Designing a nanobody against a Mesorhizobium DUF995 protein

The target was a DUF995 domain-containing protein from an unclassified Mesorhizobium.

Target sequence: MAVSGAAHAAAANDKSTAEAGTAAVPTAYELQLLYAGRTWIWKDGAAYFARDNRHLRAWTSGQGTATVAEGRWLVTKDGKMCMELAWRSKSYTGDQHRTCYSHRIQGRNIEQRKDPDGEWYGFKRSPEDPSDEYKKFEAGDTKGAQFEETRKLVDAKN

Starting nanobody, numbered sequentially along the chain: EVQLVESGGGLVQPGGSLRLSCAASGRTFSKYDNGWFRQAPGKGRELVASIFGRTGATYYPDSVEGRFTISRDNAKRMVYLQMNSLRAEDTAVYYCAAIGPEGYDDEPAYWGQGTQVTVSS

The predicted pose of the binder on its target:
């Protein structure tokens, strides 16, 4: 069982029109700035993108099931951020699974989608928009206590 | 191939403001991201503002968010850092940087010589 922690309800809120052809993408440097040392928050969970060693840890408690993951993240020169996570709960331990998000530049706006077939939505626009997915990012490991609480639930005996 | 020259540093009181300027030369100015970094004595160099070359998107760490503003004037080939509500912990040498698309791991970012900012308290 793979749990996708990043919420995608925001994609339905502001669909963008994409031009075909050679789309510009954020550089790996730009993506590293946007993700490193930050927490991406979704309903009932979060993921922390550690600056050191590109460690990634995530948790969710949606649907009443405590689930945690640890692994790594990376960014690419072709505009992707990928999470390589192994999710586990009390009853399930998954293999490592890669989930990637693509980014593109449309005018002054950075847009995002979940690969391979997600819809494009506003990620970080210039000027800022309240519906930007980047508004769900916080600097630092702001949900670390919730991760540890969830991990303890997963690891608890009976 | 990119030269950067900072100016505008100086002594300022806590709560005050200062505007740093960075004059850039070279053929690749518009392709590069620009950043302001600072280094206090005994500490590593840290990024305090970045502006993305193609989108104009900006990034700030929490320590300066809401107080510092990076901007860029492509016609004048200038990068600016407006620093408001200055605190003693903002005291540092401030460096302008240009970062290319290939990143800093394989080629060094281009750096200015630095300008001292001192917040006296």
């Amino acid at each position: 069982m793979a749990v996708s922690g990043a919420a995608h309800a925001a994609a339905a809120n502001d669909k963008s029109t994409a031009e075909a052809g050679t789309a510009a993408v954020p550089t790996a440097y730009e993506l590293q700035l946007l993700y490193a040392g930050r927490t991406w928050i979704w309903k009932d969970g979060a993921a922390y993108f550690a600056r050191d060693n590109r460690h990634l840890r995530a948790w969710t408690s949606g649907q009443g099931t405590a689930t945690v993951a640890e692994g790594r993240w990376l960014v690419t020169k072709d505009g992707k951020m990928c999470m390589e996570l192994a999710w586990r709960s009390k009853s399930y331990t998954g293999d490592q699974h890669r989930t990637c998000y693509s980014h593109r530049i449309q005018g002054r706006n950075i847009e995002q989608r979940k690969d391979p077939d997600g819809e494009w939505y506003g990620f970080k626009r210039s000027p800022e928009d309240p519906s930007d997915e980047y508004k769900k990012f916080e600097a630092g490991d702001t949900k670390g206590a919730q991760f540890e609480e969830t991990r303890k639930l997963v690891d608890a005996k009976n | 191939e990119v030269q950067l020259v900072e100016s505008g540093g100086g002594l300022v009181q806590p709560g005050g403001s200062l505007r740093l300027s960075c004059a850039a030369s070279g053929r690749t100015f518009s392709k590069y991201d620009n950043g302001w970094f600072r280094q206090a004595p005994g500490k590593g160099r840290e990024l305090v503002a970045s502006i993305f070359g193609r989108t104009g998107a900006t990034y700030y760490p929490d320590s300066v968010e809401g107080r510092f503003t990076i901007s860029r004037d492509n016609a004048k080939r200038m990068v600016y850092l407006q620093m408001n509500s200055l605190r003693a912990e903002d005291t540092a040498v401030y460096y302008c940087a240009a970062i290319g698309p290939e990143g800093y791991d394989d080629e060094p970012a281009y750096w200015g010589q630095g300008t001292q900012v001192t917040v006296s308290s």

All the structures and binding outcomes described here were computed, and none was measured.

The first round made the change Phe52Ile in the binder's CDR2, and predicted binding was greatly reduced. Phe52 had rested against Glu30 and Leu34 on a target helix, whereas the isoleucine variant could not be placed with confidence. A branched side chain probably could not reproduce the ring's broad, flat contact.

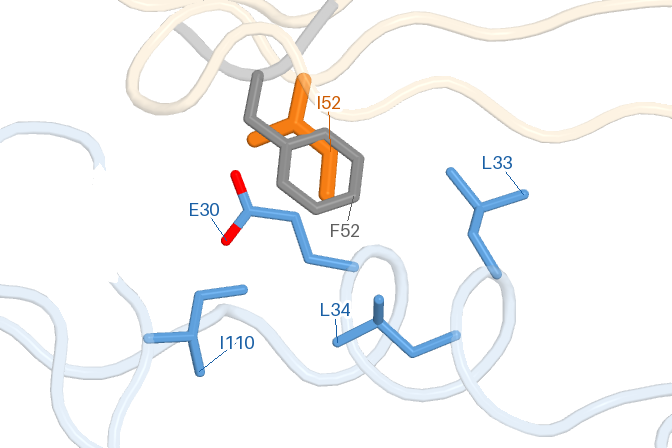
Phe52Ile beside target Glu30, Leu33, Leu34 and Ile110, with the old side chain gray, the new one orange and target residues blue. Here and below, any dashes link polar atoms that lie close in one sampled model; the text goes by what most predictions agree on, which may be fewer bonds.

Round two paired Phe52Leu with Tyr104Leu in CDR3, and it came out far behind the starting design in the prediction. Again no reliable pose emerged. Tyr104 had only grazed the target's Tyr29, so losing the ring at 52 was the likelier cause, although the two changes were not separated.

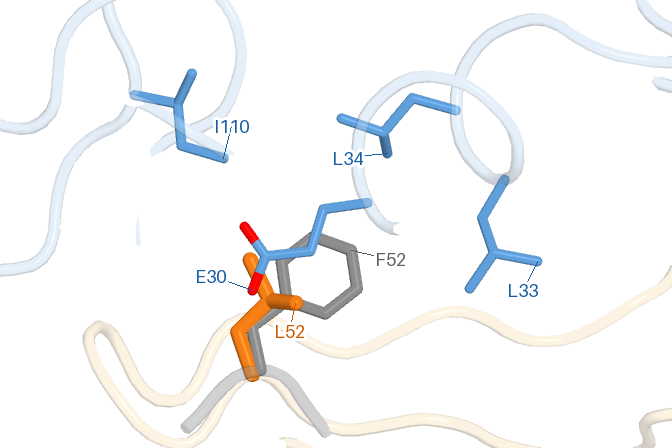
Phe52Leu laid onto the earlier pose, near target Glu30, Leu33, Leu34 and Ile110.

With Tyr59Arg in CDR2, predicted affinity fell sharply. The tyrosine had lain against the target's Leu33 and Arg38, and the variant had no dependable binding position. Arginine would both remove an aromatic surface from the leucine and bring a positive charge close to Arg38.

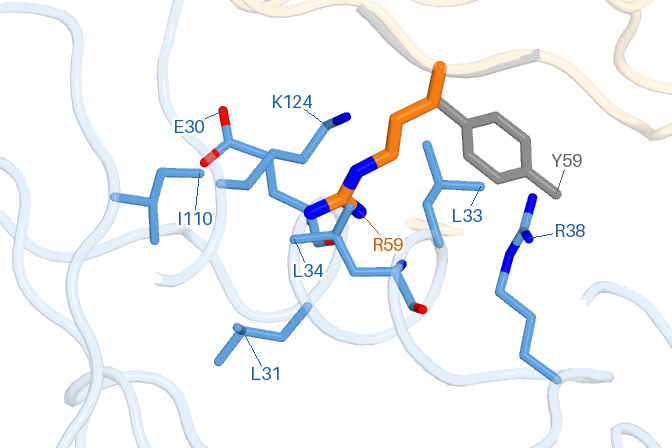
Tyr59Arg laid onto the earlier pose, among target residues including Leu33, Leu34 and Arg38.

Round four combined Gly56Glu in CDR2 with Tyr104Asp and gave a predicted gain. Gly56 had scarcely reached the target's Arg108 and Ser126, but the glutamate lay against Arg108 and formed a salt bridge with it. Asp104 made no lasting contact. Elsewhere, binder Phe52 picked up Leu33, while binder Arg54 lost its hydrogen bond to the backbone of target Val25. The salt bridge was a plausible contributor, but neither change was tested alone. Both were carried forward in the best design so far.

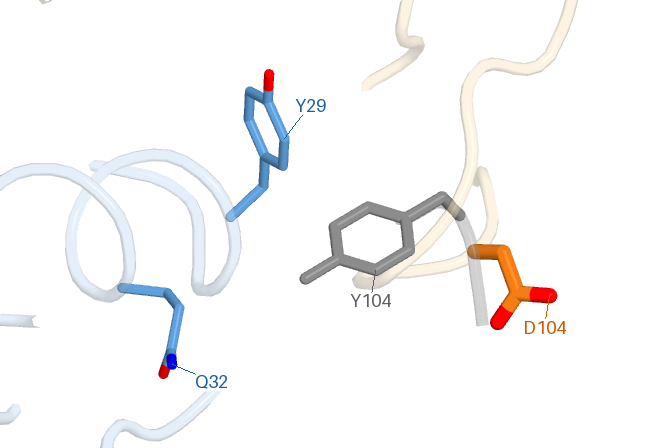
Tyr104Asp, shown with target Tyr29 and Gln32.

Next came Glu56His, which left predicted binding essentially unchanged. Histidine still leaned on the target's Arg108 and made a hydrogen bond in place of the salt bridge, suggesting that the negative charge was dispensable in this design. Glu56 was retained.

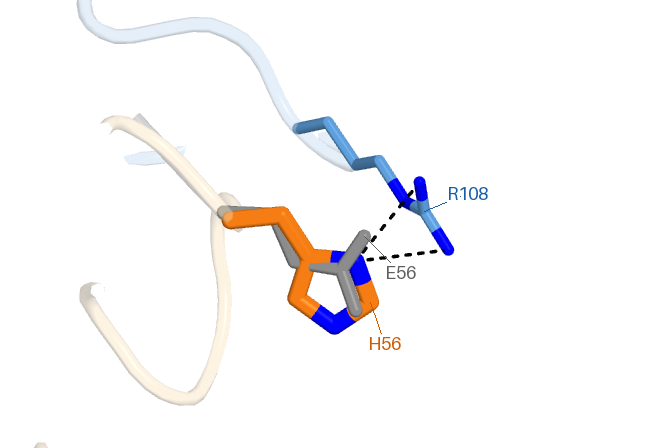
Glu56His beside target Arg108.

Glu56Trp, in round six, ranked about level with the best design so far. The indole lay against Arg108 with neither a salt bridge nor a hydrogen bond. This target loop seemed to accept quite different neighbours, and the glutamate again stayed.

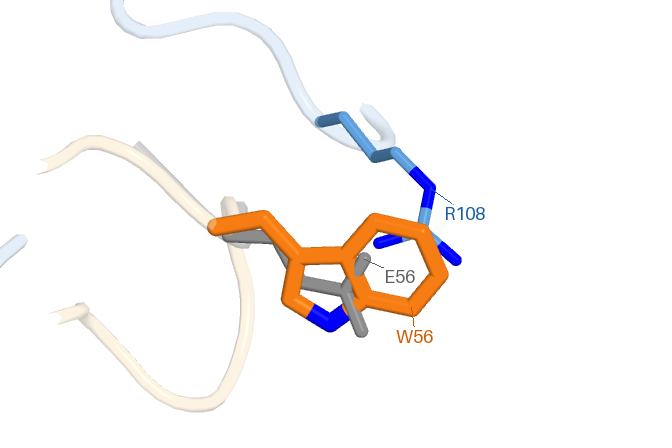
Glu56Trp beside target Arg108.

Round seven introduced Ala57Leu in CDR2, and predicted affinity rose. Alanine had reached only the target's Lys124, while leucine also met Ile110 and Ser126. The longer hydrophobic side chain probably filled space against the isoleucine and the aliphatic stem of the lysine, both on target strands. Leu57 became part of the best design so far.

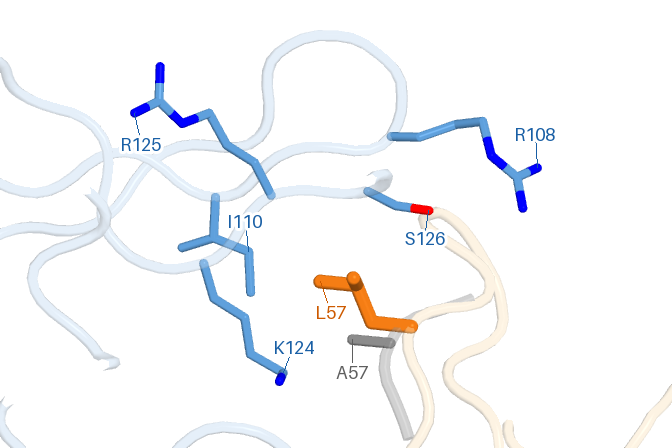
Ala57Leu among target Arg108, Ile110, Lys124, Arg125 and Ser126.

Leu57Gly followed and produced a predicted loss. The contacts with Ile110, Lys124 and Ser126 disappeared, and glycine made no stable ones of its own. This supported the idea that the patch needed filling, though glycine may also have loosened the loop. Leucine was kept.

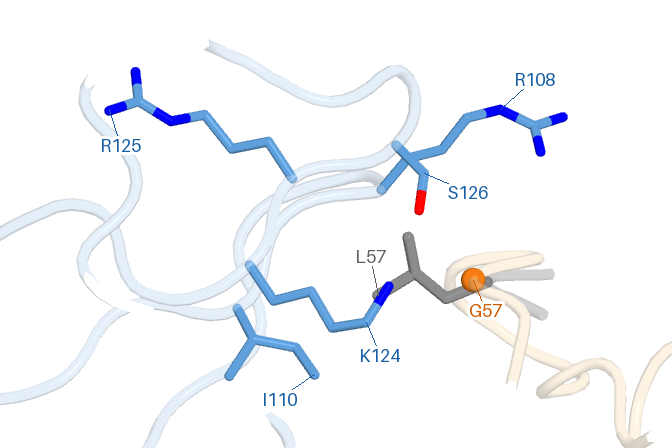
Leu57Gly with target Arg108, Ile110, Lys124, Arg125 and Ser126.

In round nine, Ile99Arg in CDR3 made no real difference to predicted binding. Both side chains rested on the target's Tyr29. Arginine's methylene groups can cover an aromatic ring much as isoleucine does, which may explain the tolerance. The change was not adopted.

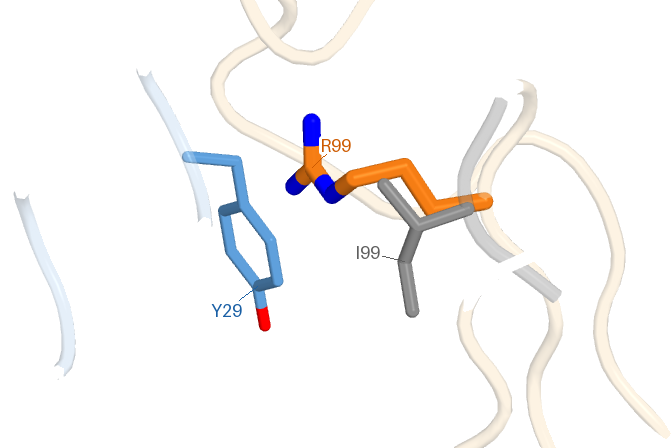
Ile99Arg against target Tyr29.

The change in round ten was Thr55Val in CDR2, and the design ranked far lower in the prediction. Valine touched the target's Ile105 and Arg108 just as threonine had, although the neighbouring binder Arg54 slipped off Ile105. The contacts hardly explained so large a loss. Valine is nearly the same shape as threonine but has a methyl in place of the hydroxyl, so that polar group may have mattered.

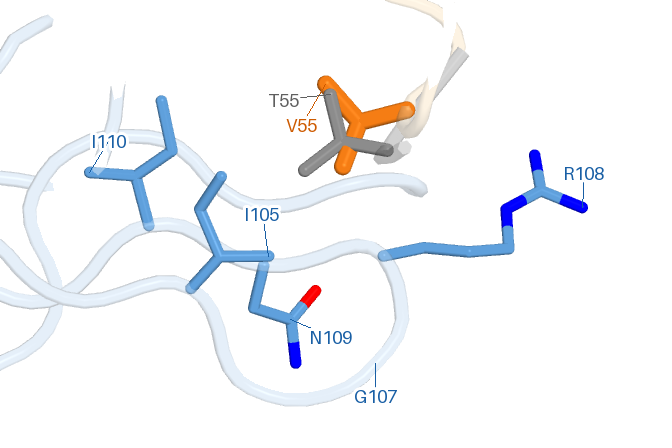
Thr55Val near target Ile105, Gly107, Arg108, Asn109 and Ile110.

With Thr55Ser, predicted binding was improved. Serine kept the contact with Ile105 and gave up the one with Arg108. Binder Arg54 left Ile105 here too, so that loss was unlikely to explain the valine result. The two variants together suggested a preference for a hydroxyl with little bulk around it, although no hydrogen bond from it to the target was seen. Ser55 was carried into the best design so far.

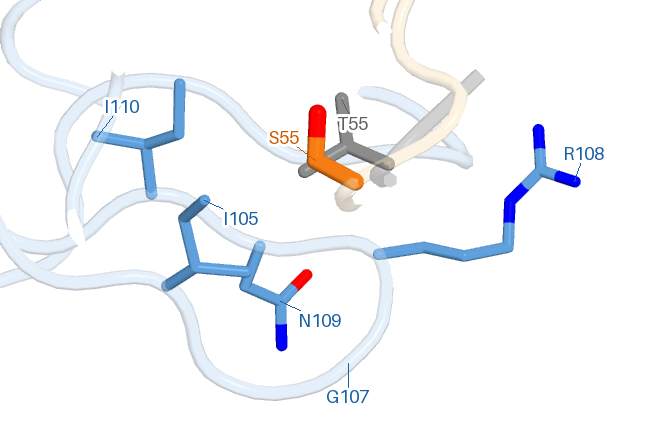
Thr55Ser near target Ile105, Gly107, Arg108, Asn109 and Ile110.

Round twelve tried Gly103Ser in CDR3, and predicted affinity held steady. Glycine had only brushed the target's Lys77, and serine made no persistent contact. The position appeared to lie at the margin of the interface, and it remained glycine.

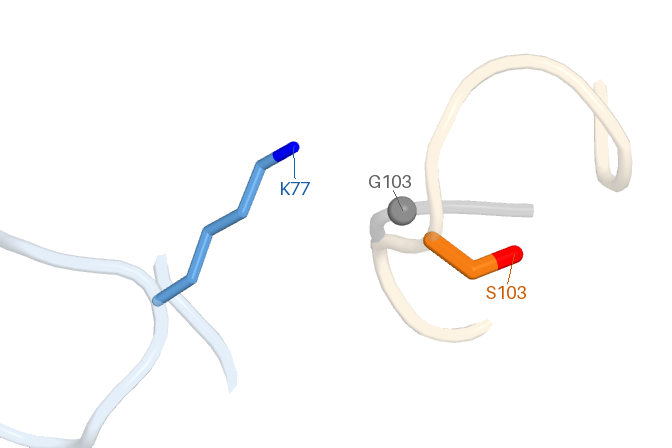
Gly103Ser near target Lys77.

Glu56His was then tried on the design that now carried Ser55 and Leu57, and it came out behind in the prediction. In this setting both glutamate and histidine made only glancing contact with Arg108. The visible difference lay elsewhere, as binder Tyr59 lost a hydrogen bond to the target's Arg38. Since the same change had been neutral earlier, its effect seemed to depend on the surrounding CDR2 residues.

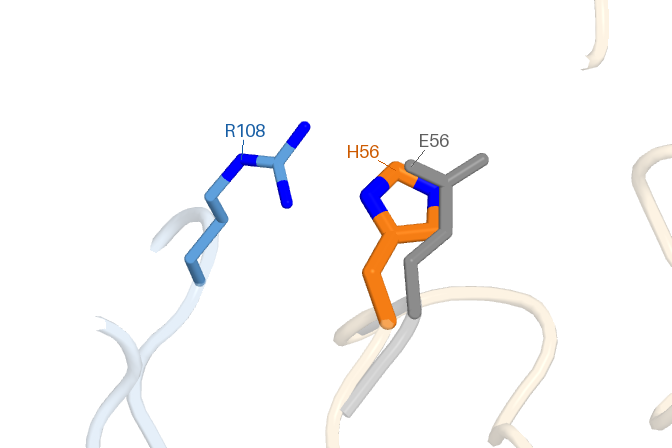
Glu56His alongside target Arg108.

Round fourteen made Ser55Ala and Ile99Val together, with a large predicted loss. Ala55 still touched the target's Ile105 and Val99 still touched Tyr29. Binder Arg54 regained its hydrogen bond to the Val25 backbone, but Tyr59 came away from Leu33. The outcome fitted a need for the hydroxyl at 55, although the shorter side chain at 99 could also have been responsible.

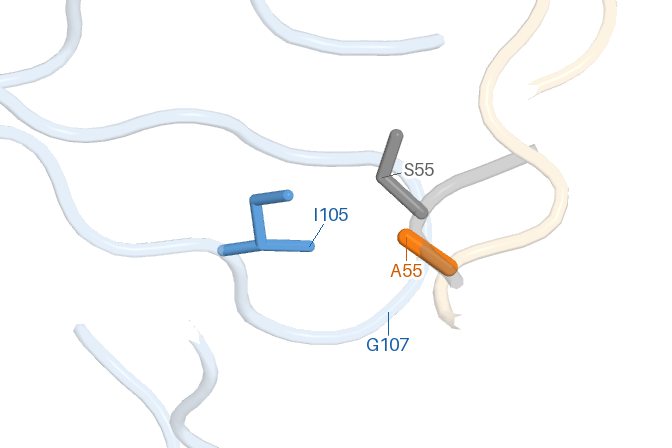
Ser55Ala near target Ile105 and Gly107.

Ile99Arg was next combined with Gly100Asp in CDR3, and predicted affinity fell steeply. Arg99 stayed on Tyr29, and position 100 had no consistent target contact before or after. Binder Phe52 gained contact with Leu33, while Leu57 lost one with target Arg125. Because Ile99Arg had been tolerated earlier, suspicion fell on Asp100, perhaps because the loop needed glycine's backbone freedom. That change was not tested by itself.

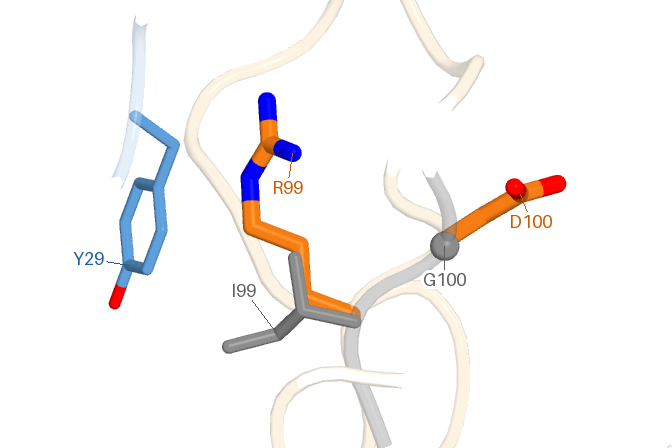
Ile99Arg and Gly100Asp, shown with target Tyr29.

Round sixteen joined Glu56His to Ile99Arg, and predicted binding was reduced. His56 settled against Arg108, and Arg99 remained on Tyr29. New contacts formed from binder Phe52 to Leu33, from Arg54 to the Val25 backbone and from Asp104 to Lys77. Yet Tyr59 again lost its hydrogen bond to Arg38, as it had with Glu56His alone on this design. The added contacts apparently did not compensate.

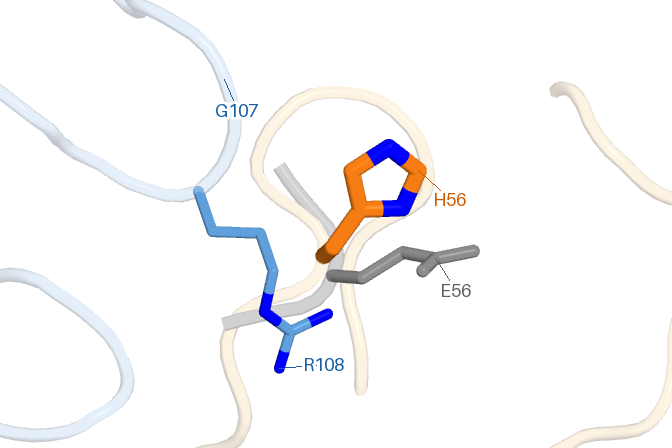
Glu56His near target Gly107 and Arg108.

Ile99Arg on its own, in round seventeen, left predicted binding about where it was. The contact with Tyr29 persisted, and isoleucine was retained. This neutral result on the same parent design pointed to Asp100 and His56 as the likelier sources of the losses in the two preceding rounds.

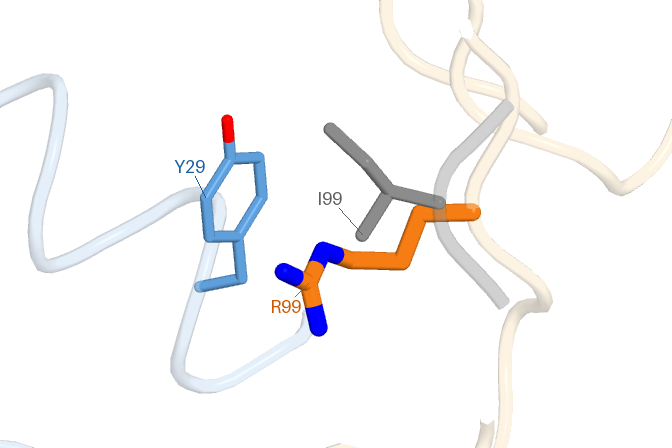
Ile99Arg next to target Tyr29.

Round eighteen brought together Leu57Glu in CDR2 and Glu102Tyr in CDR3, and it ranked far lower in the prediction. Leu57 had been nestled among the target's Arg108, Ile110, Lys124, Arg125 and Ser126, whereas glutamate made only a salt bridge to Lys124. Glu102 had lain against Thr27 and Ala28 and hydrogen bonded to the backbone of Ala28 and Tyr29, but tyrosine held none of these contacts. A carboxylate suits the exposed amides near the start of a helix, so either change could have been costly. The interface also shifted. Binder Asp33 moved from the like-charged Glu30 to Thr27 and Tyr29, Ser50 hydrogen bonded to Tyr29, and Phe52 lost Leu34.

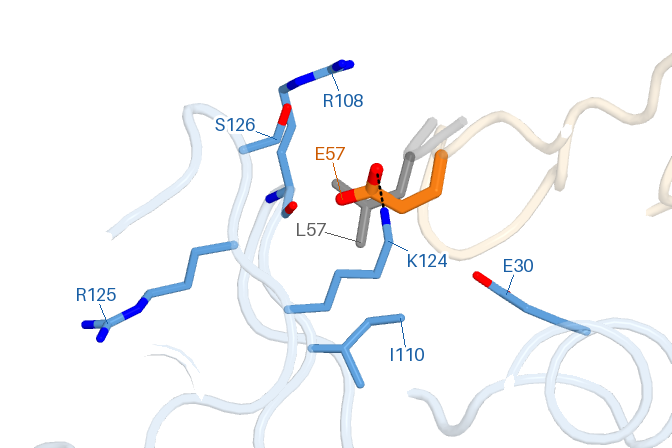
Leu57Glu with target Glu30, Arg108, Ile110, Lys124, Arg125 and Ser126.

The best design overall was the one from round eleven, carrying Thr55Ser, Gly56Glu, Ala57Leu and Tyr104Asp. It came out far ahead of the starting nanobody in the prediction, and its interface was modelled with confidence.

Final sequence: EVQLVESGGGLVQPGGSLRLSCAASGRTFSKYDNGWFRQAPGKGRELVASIFGRSELTYYPDSVEGRFTISRDNAKRMVYLQMNSLRAEDTAVYYCAAIGPEGDDDEPAYWGQGTQVTVSS

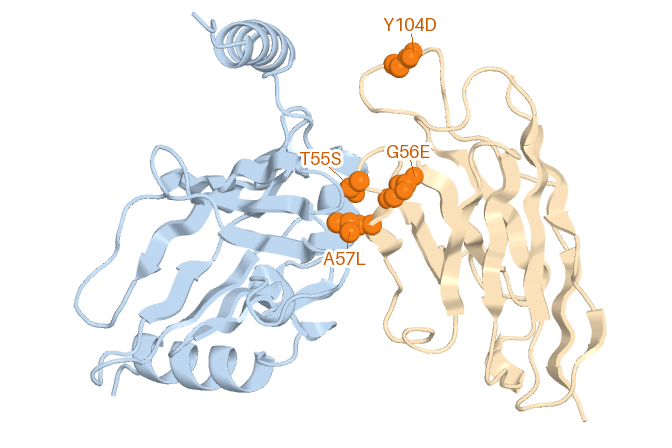
The whole final complex, with the target pale blue, the binder pale orange and the side chains that differ from the start as orange spheres.

For this target, the predictions favored an interface carried mainly by CDR2. They favored aromatic side chains at binder positions 52 and 59, with phenylalanine against the target's Glu30 and Leu34, and tyrosine against Leu33 and hydrogen bonded to Arg38. Position 57 did best with leucine filling the patch around Ile110 and Lys124, and position 55 with a small hydroxyl-bearing serine beside Ile105. Position 56 was more permissive, although glutamate outranked histidine once Ser55 and Leu57 were present.

In CDR3, the favored design held Glu102 against the backbone of target Ala28 and Tyr29, with position 99 covering the Tyr29 ring, where isoleucine and arginine served about equally. Positions 103 and 104 made little direct contact. The predictions argued against aliphatic replacements for Phe52, arginine at 59, valine at 55 and glycine at 57. Alanine at 55, valine at 99, aspartate at 100, glutamate at 57 and tyrosine at 102 also looked unfavorable, though each was seen only alongside another change.